User: The target is a Clan AA aspartic protease from an Armatimonadota bacterium.

Target sequence: MEGVVRKLQAVIGIPFSILGRPDIVIEFVVDTGFSGELLLPKEAVEILGLPYQIDVMSTLADGVSRRVALHKATISWNGELLDVGVLATGNRPLLGTALLADHRLEIEFDEDSIVHVY

Starting minibinder: DDDDDDDEELAEILKKLLKQLPPDFKKYDPDEAAKFVRSKSPDAFIKFFRELLENVSFRLSLDFFENIRELIRKLKKLQQ

Backbone model:
């Protein structure tokens, strides 16, 4: 997988496979402090129509645990289709360490530099 | 009459969102967009964009999501 650095943020476009519609590529910011798979603002989850799965407890940046809806999505990750969880919370799309597990993340923090995940 | 300033601000955010769509999406009806702004409904906005996105392969940028959240936040504030 490749992405790009924008405003010192590592941005990766992830293809989503949604039943009954064409694939959509969604940009995510790589966040090594997020331990889940994917995180999207709940408004985005609602617009995309991602299926609800369950509520989970998630610890926010302020250290407070809150109940957050977990949704399902099918994505293309390094050439393979994966079923992943998407937390419906926060202010912007985040890619977490659960997807980066067993991968190398390489980032040069210059504008337009290529982000590599392999 | 203060609604006119809010309507202009909402219309500008919506205009930014629609410019982020592929060129083929420019077939949307401006009158439907104006009705949408006048409704001041977050739920109507979510339904409108869900239906708009159902039939198109598209790339959703970080700026698109920021604009979506800003529009919904303003709509919720106006519903109070």

All structures and binding effects here are predicted, not measured.

What do the binder changes E54K, R69S and I72R do together?

Expert: The design ranks about level with the start, which remains the reference, meaning the best design so far. Lys54 only grazes target Arg21, where glutamate packed. Ser69 gives up arginine's packing against target Pro41 and its hydrogen bond to target Asn91. Arg72 keeps isoleucine's contact with target Glu43 and adds a salt bridge, so gains and losses may cancel.

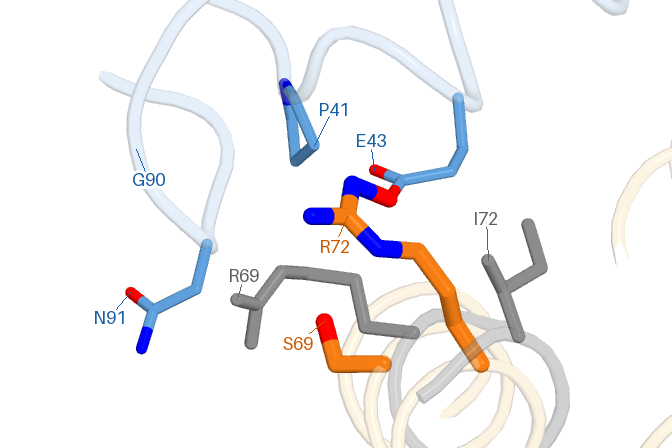
R69S and I72R, with old side chains gray, new ones orange, and target Pro41, Glu43, Gly90 and Asn91 blue. Here and below, any dashes link polar atoms that lie close in one sampled model; the text counts only contacts that most of the models share.

User: What about R69N?

Expert: It is predicted to bind more tightly and becomes the reference. In the binder's fourth helix, Asn69 trades arginine's contacts with target Pro41 and Asn91 for a hydrogen bond to the latter's backbone. Binder Phe65 also gains contact with target Leu40. A short polar side chain may let this helix settle better against the target's loops.

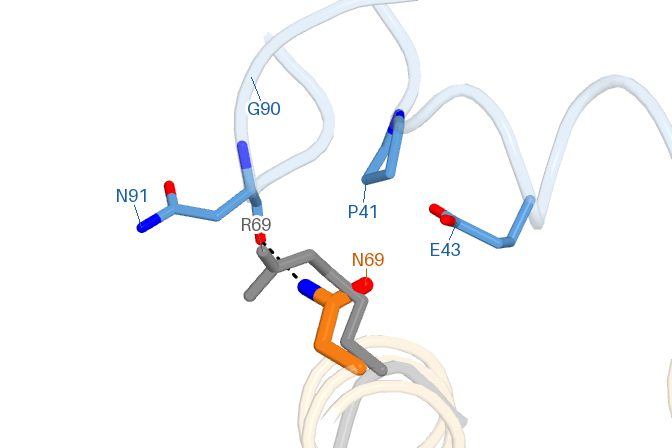
R69N beside target Pro41, Glu43, Gly90 and Asn91.

User: How do K15R, E54G and I72R fare?

Expert: This design scores below the reference. Binder position 15 has no lasting target contact, and Gly54 no longer packs against target Arg21. Arg72 forms a salt bridge with target Glu43, but binder Lys76 loses its own, and binder Arg50 loses its packing against target Ile47. No single change can be blamed from this design alone.

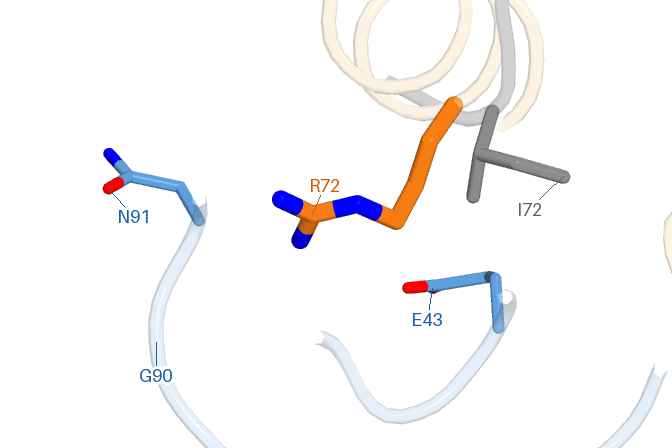
I72R near target Glu43, Gly90 and Asn91.

User: And I72R by itself?

Expert: It is predicted to bind more weakly. Where isoleucine simply rested against target Glu43, arginine adds a salt bridge to it and a hydrogen bond to target Asn91. However, binder Lys76 again loses its bridge to that glutamate. In this setting, the new charge appears to replace an existing pairing, which could leave little to gain.

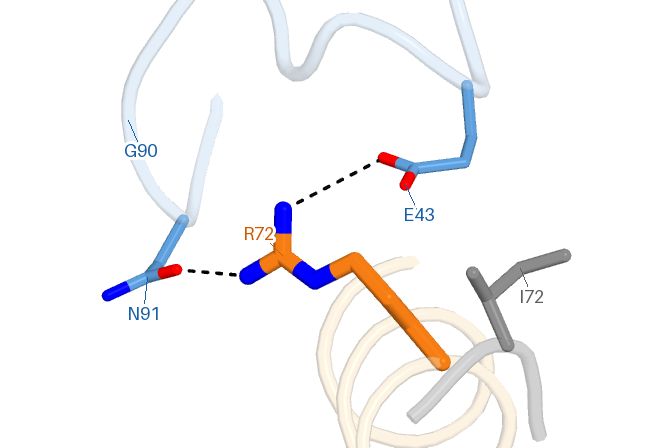
I72R with target Glu43, Gly90 and Asn91.

User: What does E54A do?

Expert: It is predicted to be harmless, with no gain, so the reference stays. In the binder's third helix, glutamate lay against target Arg21, whereas alanine only brushes target Arg21 and Pro22. That packing seems to contribute little, despite the opposite charges.

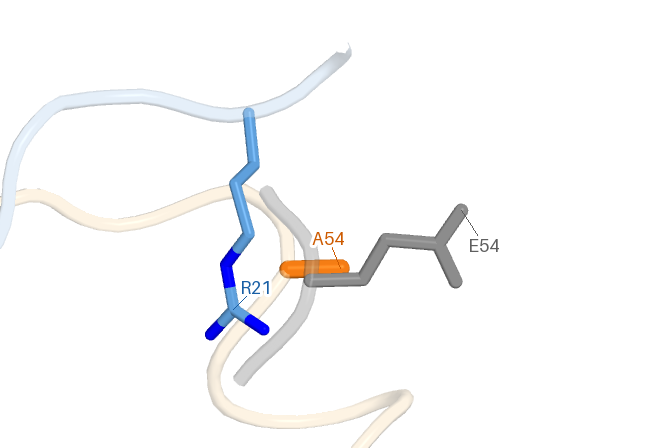
E54A beside target Arg21.

User: What about D2N with E54K?

Expert: The design ranks about the same, and neither change is kept. Binder position 2 makes no steady contact either way. Lys54 replaces the packing against target Arg21 with light contact along that loop. Tolerance of a reversed charge suggests that electrostatics matter little here.

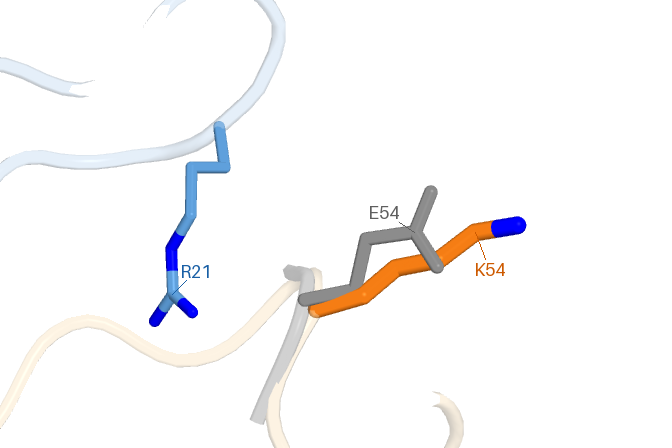
E54K next to target Arg21.

User: How do V56G and I68L compare?

Expert: They are predicted to be helpful, and both enter the reference. In the fourth helix, Leu68 reaches target Ala44 as well as target Ile47, which isoleucine already touched. Binder Asn69 gains packing against target Asn91. In the binder's loop, Gly56 skims target Pro22 just as valine did. Leucine's shape may suit the hydrophobic patch, or glycine may relax the loop; their effects are not separated.

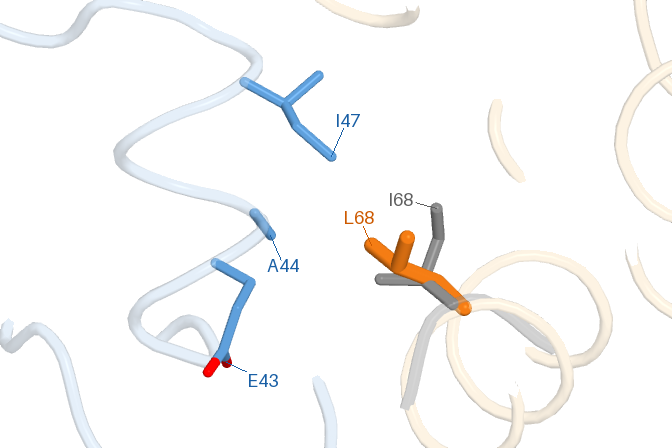
I68L facing target Glu43, Ala44 and Ile47.

User: What happens with R50F, G56M and S61D?

Expert: The design is predicted to bind worse. Phe50 extends arginine's contact with target Ile47 to target Leu48 and Gly49, Asp61 sits more closely against target Glu27 than serine did, and Met56 makes only glancing contacts. Meanwhile, binder Leu60 loses its packing against target Ile24. The added contacts may come at the expense of the binder strand's fit.

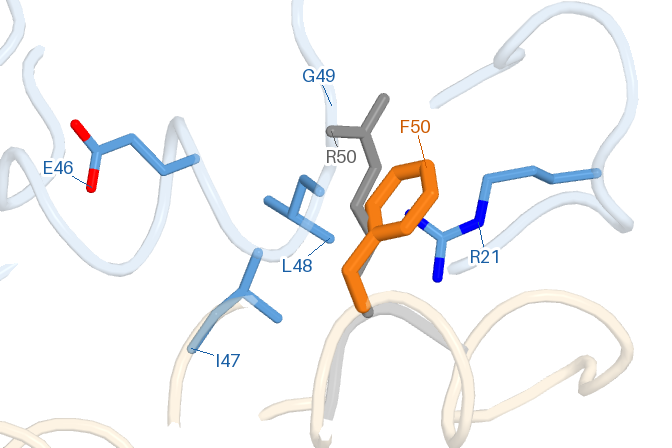
R50F among target Arg21, Glu46, Ile47, Leu48 and Gly49.

User: And D3S with K74A?

Expert: It scores level with the reference, which is retained. Neither binder position has a stable target contact before or after. Binder Asn69 loses its hydrogen bond and packing with target Asn91, so those interactions may be dispensable in this setting.

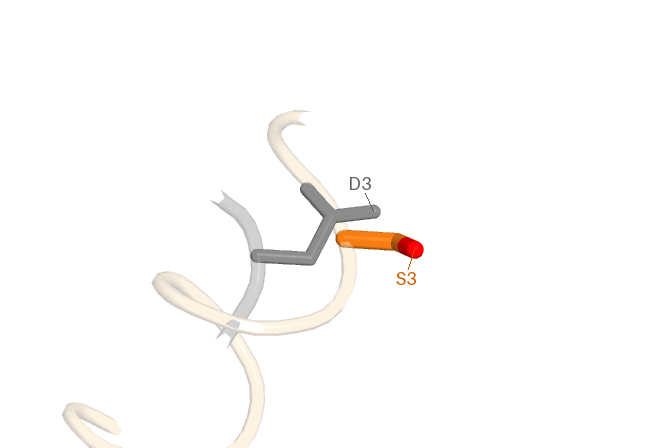
D3S, with no target residue close enough to draw.

User: What does F58Y do?

Expert: It is predicted to bind about as well and is not carried forward. Both rings lie against target Ile24, and the binder strand keeps its backbone hydrogen bond with target Val25. The added hydroxyl finds no new partner on the target.

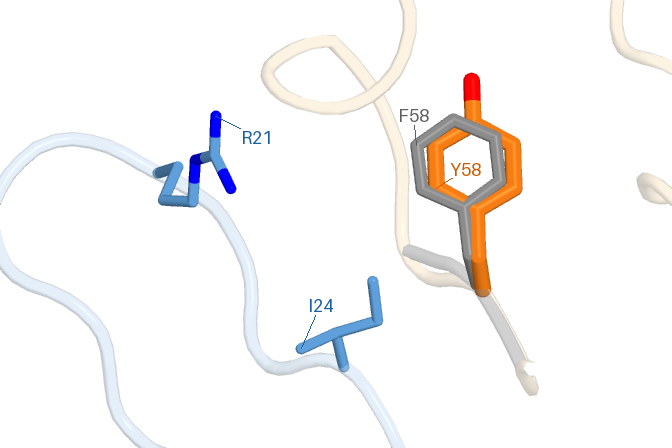
F58Y near target Arg21 and Ile24.

User: How about L53V, E54A and L62F?

Expert: This design ranks far worse. Leu62, in the binder's fourth helix, nestles among target Val11, Glu27, Val29 and Pro93. Phenylalanine loses the packing with the first two and picks up target Arg92. Val53 keeps only a faint contact with target Ile47, while binder Ile46 and Leu68 each lose some packing against the target's helix.

E54A was neutral alone, which points toward the other changes. The ring may be too bulky for its site, or valine may support the third helix poorly.

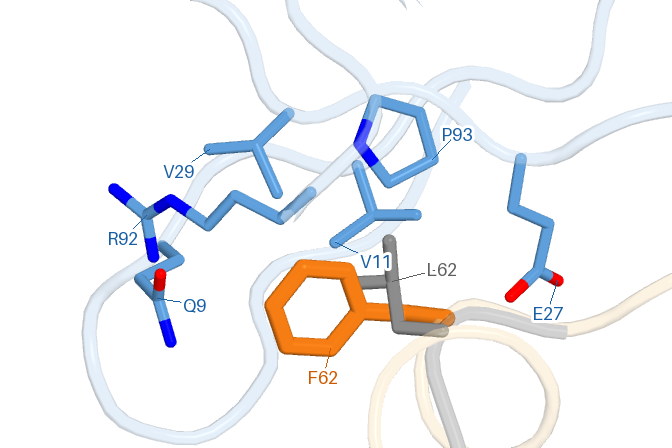
L62F among target Val11, Glu27, Val29, Arg92 and Pro93.

User: What is the effect of I46V?

Expert: It is predicted to be harmless, and the reference is unchanged. From the binder's third helix, valine touches target Glu43, Glu46 and Ile47, as isoleucine does. The smaller branched side chain seems sufficient to cover this surface.

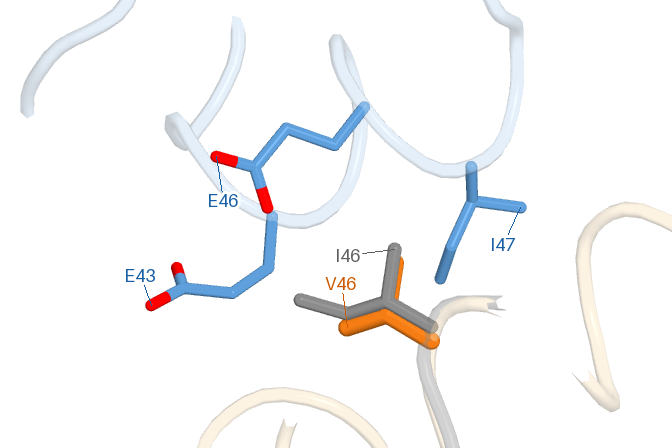
I46V against target Glu43, Glu46 and Ile47.

User: What about L53N with S57A?

Expert: The pair is predicted to be harmful. Asn53 keeps leucine's light contacts with target Arg21, Ile24 and Ile47 and also grazes target Leu48. Ala57, like serine, skims target Pro22 and Asp23. These contacts do not explain the drop, though placing a polar amide among hydrophobic side chains may be costly.

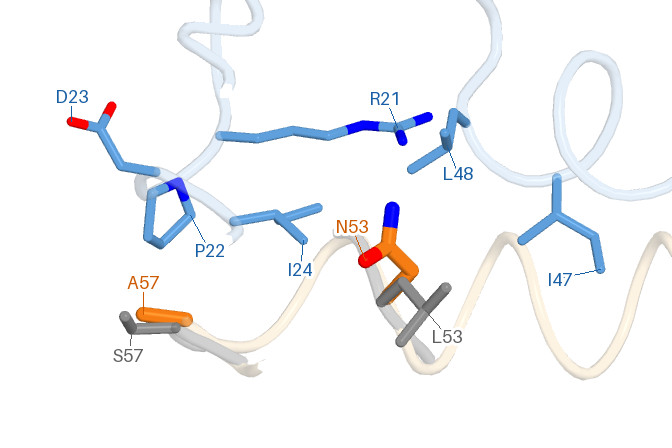
L53N and S57A near target Arg21 through Ile24, Ile47 and Leu48.

User: How do F58P, R59G and F65I fare?

Expert: The design is predicted to bind more weakly. Pro58 has no backbone NH to donate, and the hydrogen bond with target Val25 disappears. Gly59 gives up arginine's packing and its salt bridge with target Glu27. Ile65 keeps target Pro93 but exchanges target Ile26, Leu40 and Ala44 for Pro41. Proline and glycine both tend to destabilize strands, so weakened strand pairing is a plausible cause.

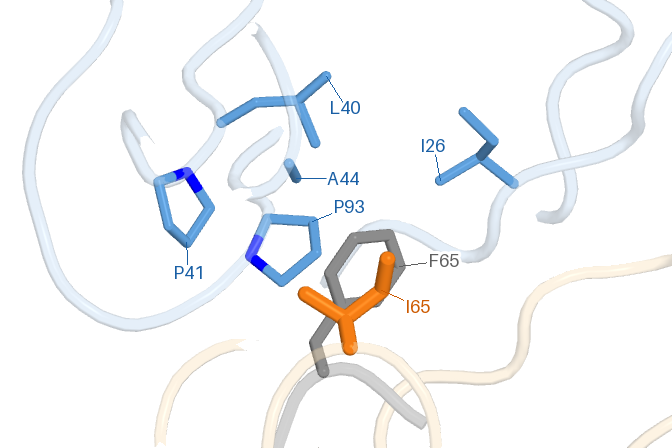
F65I among target Ile26, Leu40, Pro41, Ala44 and Pro93.

User: And F45M, F65I and I72R?

Expert: This design scores above the reference and replaces it. In the third helix, Met45 reaches target Glu43, whereas phenylalanine had no steady contact. Ile65 keeps target Ala44 and Pro93, trading target Ile26 and Leu40 for Pro41. Arg72 again takes over binder Lys76's salt bridge to target Glu43, although it lies near the like charge of target Lys42. Binder Leu62, Glu66 and Asn69 gain contacts with target Phe28, Arg92 and Glu43, respectively.

I72R alone was harmful in an earlier reference, so its companions may either accommodate it or outweigh its cost.

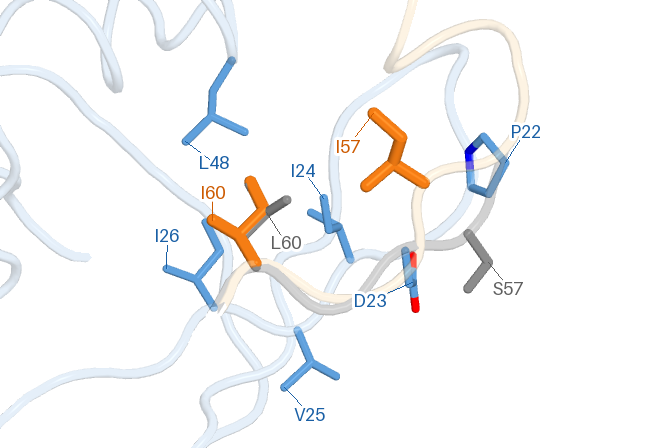
L60I and S57I near target Pro22 through Ile26 and Leu48.

User: What do those changes, S57I and L60I, do together with E54D?

Expert: That design comes just before F45M, F65I and I72R in the series, and it ranks worse than the reference at that point, the one set by V56G and I68L. Asp54 turns a faint contact with target Arg21 into a salt bridge, and Ile57 packs against target Ile24 where serine only skimmed the neighboring loop. Ile60 preserves leucine's strand contacts. However, binder Arg50 and Leu68 lose their packing against target Ile47 and Ala44, respectively, suggesting a poorer fit on the target's helix. None of these changes is kept, so the series continues from F45M, F65I and I72R.

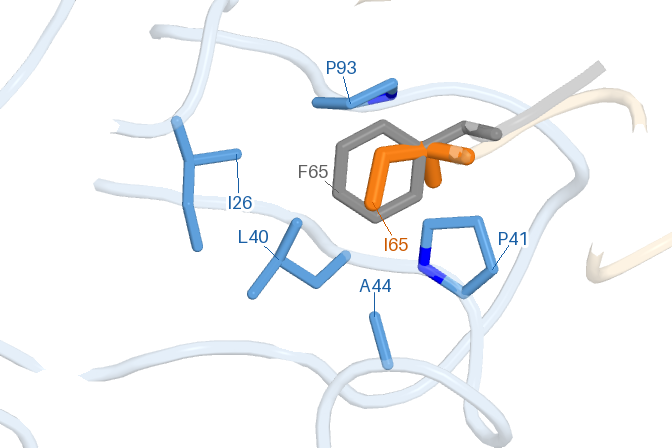
F65I beside target Ile26, Leu40, Pro41, Ala44 and Pro93.

User: What does E12A do?

Expert: It ranks about the same and is not kept. This position in the binder's first helix has no lasting target contact as either glutamate or alanine, consistent with a neutral result.

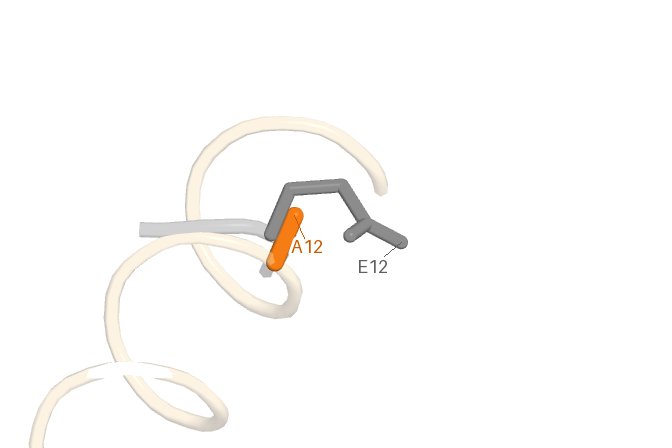
E12A, with no target residue within drawing range.

User: What about F36L, P42I and E54S?

Expert: The design is predicted to bind better and becomes the reference. Binder positions 36 and 42, in the second and third helices, have no steady target contact before or after. Ser54 only brushes target Arg21, as glutamate did, and now target Pro22. Binder Ile65 gains packing against target Ile26, so the benefit may come indirectly from how the binder's helices sit together.

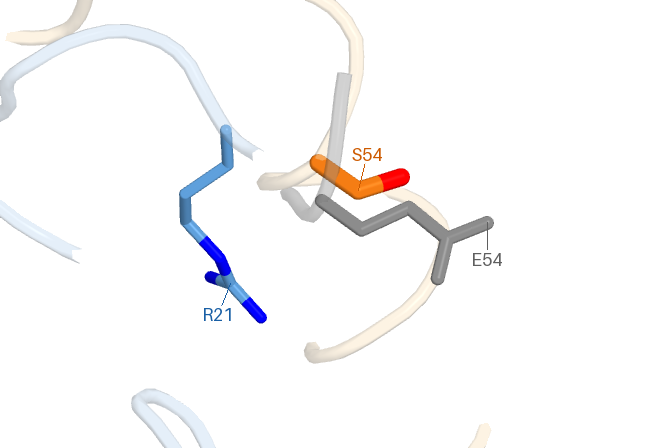
E54S beside target Arg21.

User: And S39E?

Expert: It scores below the reference. Neither side chain at this second-helix position holds a target contact. Binder Asn69 regains a hydrogen bond to the backbone of target Asn91, but binder Ile46, Ile65 and Glu66 lose packing against target Glu43, Ile26 and Arg92, respectively. The larger, charged residue may shift the binder's helices.

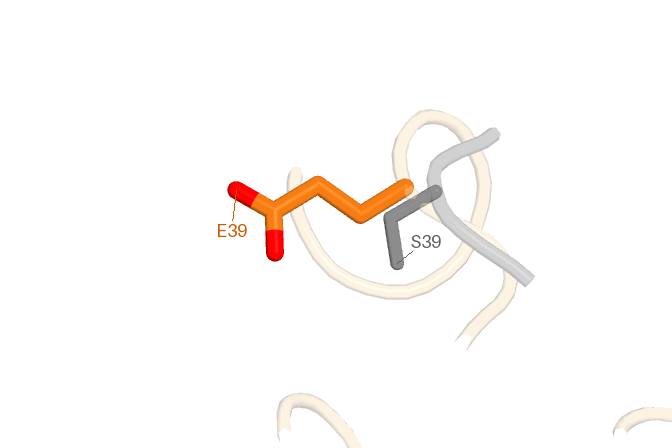
S39E, with no target residue near enough to show.

User: Which design is best overall, and what does this target want from a binder?

Expert: The best is the reference reached with F36L, P42I and E54S, which also carries F45M, V56G, F65I, I68L, R69N and I72R. It ranks far better than the start, and its interface is predicted with confidence.

Final sequence: DDDDDDDEELAEILKKLLKQLPPDFKKYDPDEAAKLVRSKSIDAMIKFFRELLSNGSFRLSLDFIENLNELRRKLKKLQQ

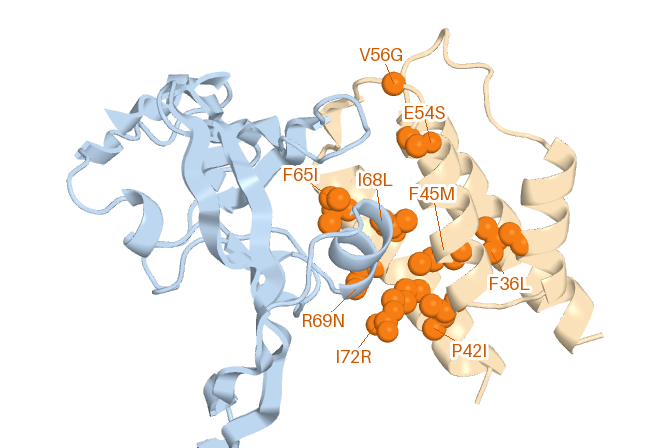
The final complex, with the target pale blue, the binder pale orange and side chains that differ from the start as orange spheres.

The predictions favor a binder strand at positions 58 to 60 that pairs with the backbone of target Val25 and Glu27. Phenylalanine or tyrosine at 58 covers target Ile24, Arg59 forms a salt bridge with target Glu27, and Leu60 lies against target Ile24 and Ile26.

Beside that strand, they favor hydrophobic side chains: binder Leu62 among target Val11, Phe28, Val29 and Pro93; binder Ile65 against target Ile26, Pro41 and Pro93; and binder Phe49, Leu68 and isoleucine or valine at 46 around target Ile47. The short polar Asn69 is the only change shown to help alone. It joins binder Met45 and Arg72 around target Glu43, though that arginine is favored only in combination. Binder position 54 tolerates varied side chains.

The predictions argue against glutamate at binder position 39. Less certainly, because the changes come in groups, they disfavor proline and glycine in the strand, a bulky ring at 62, and replacing Leu53. A new salt bridge is not enough by itself, so each added contact should be weighed against those it displaces.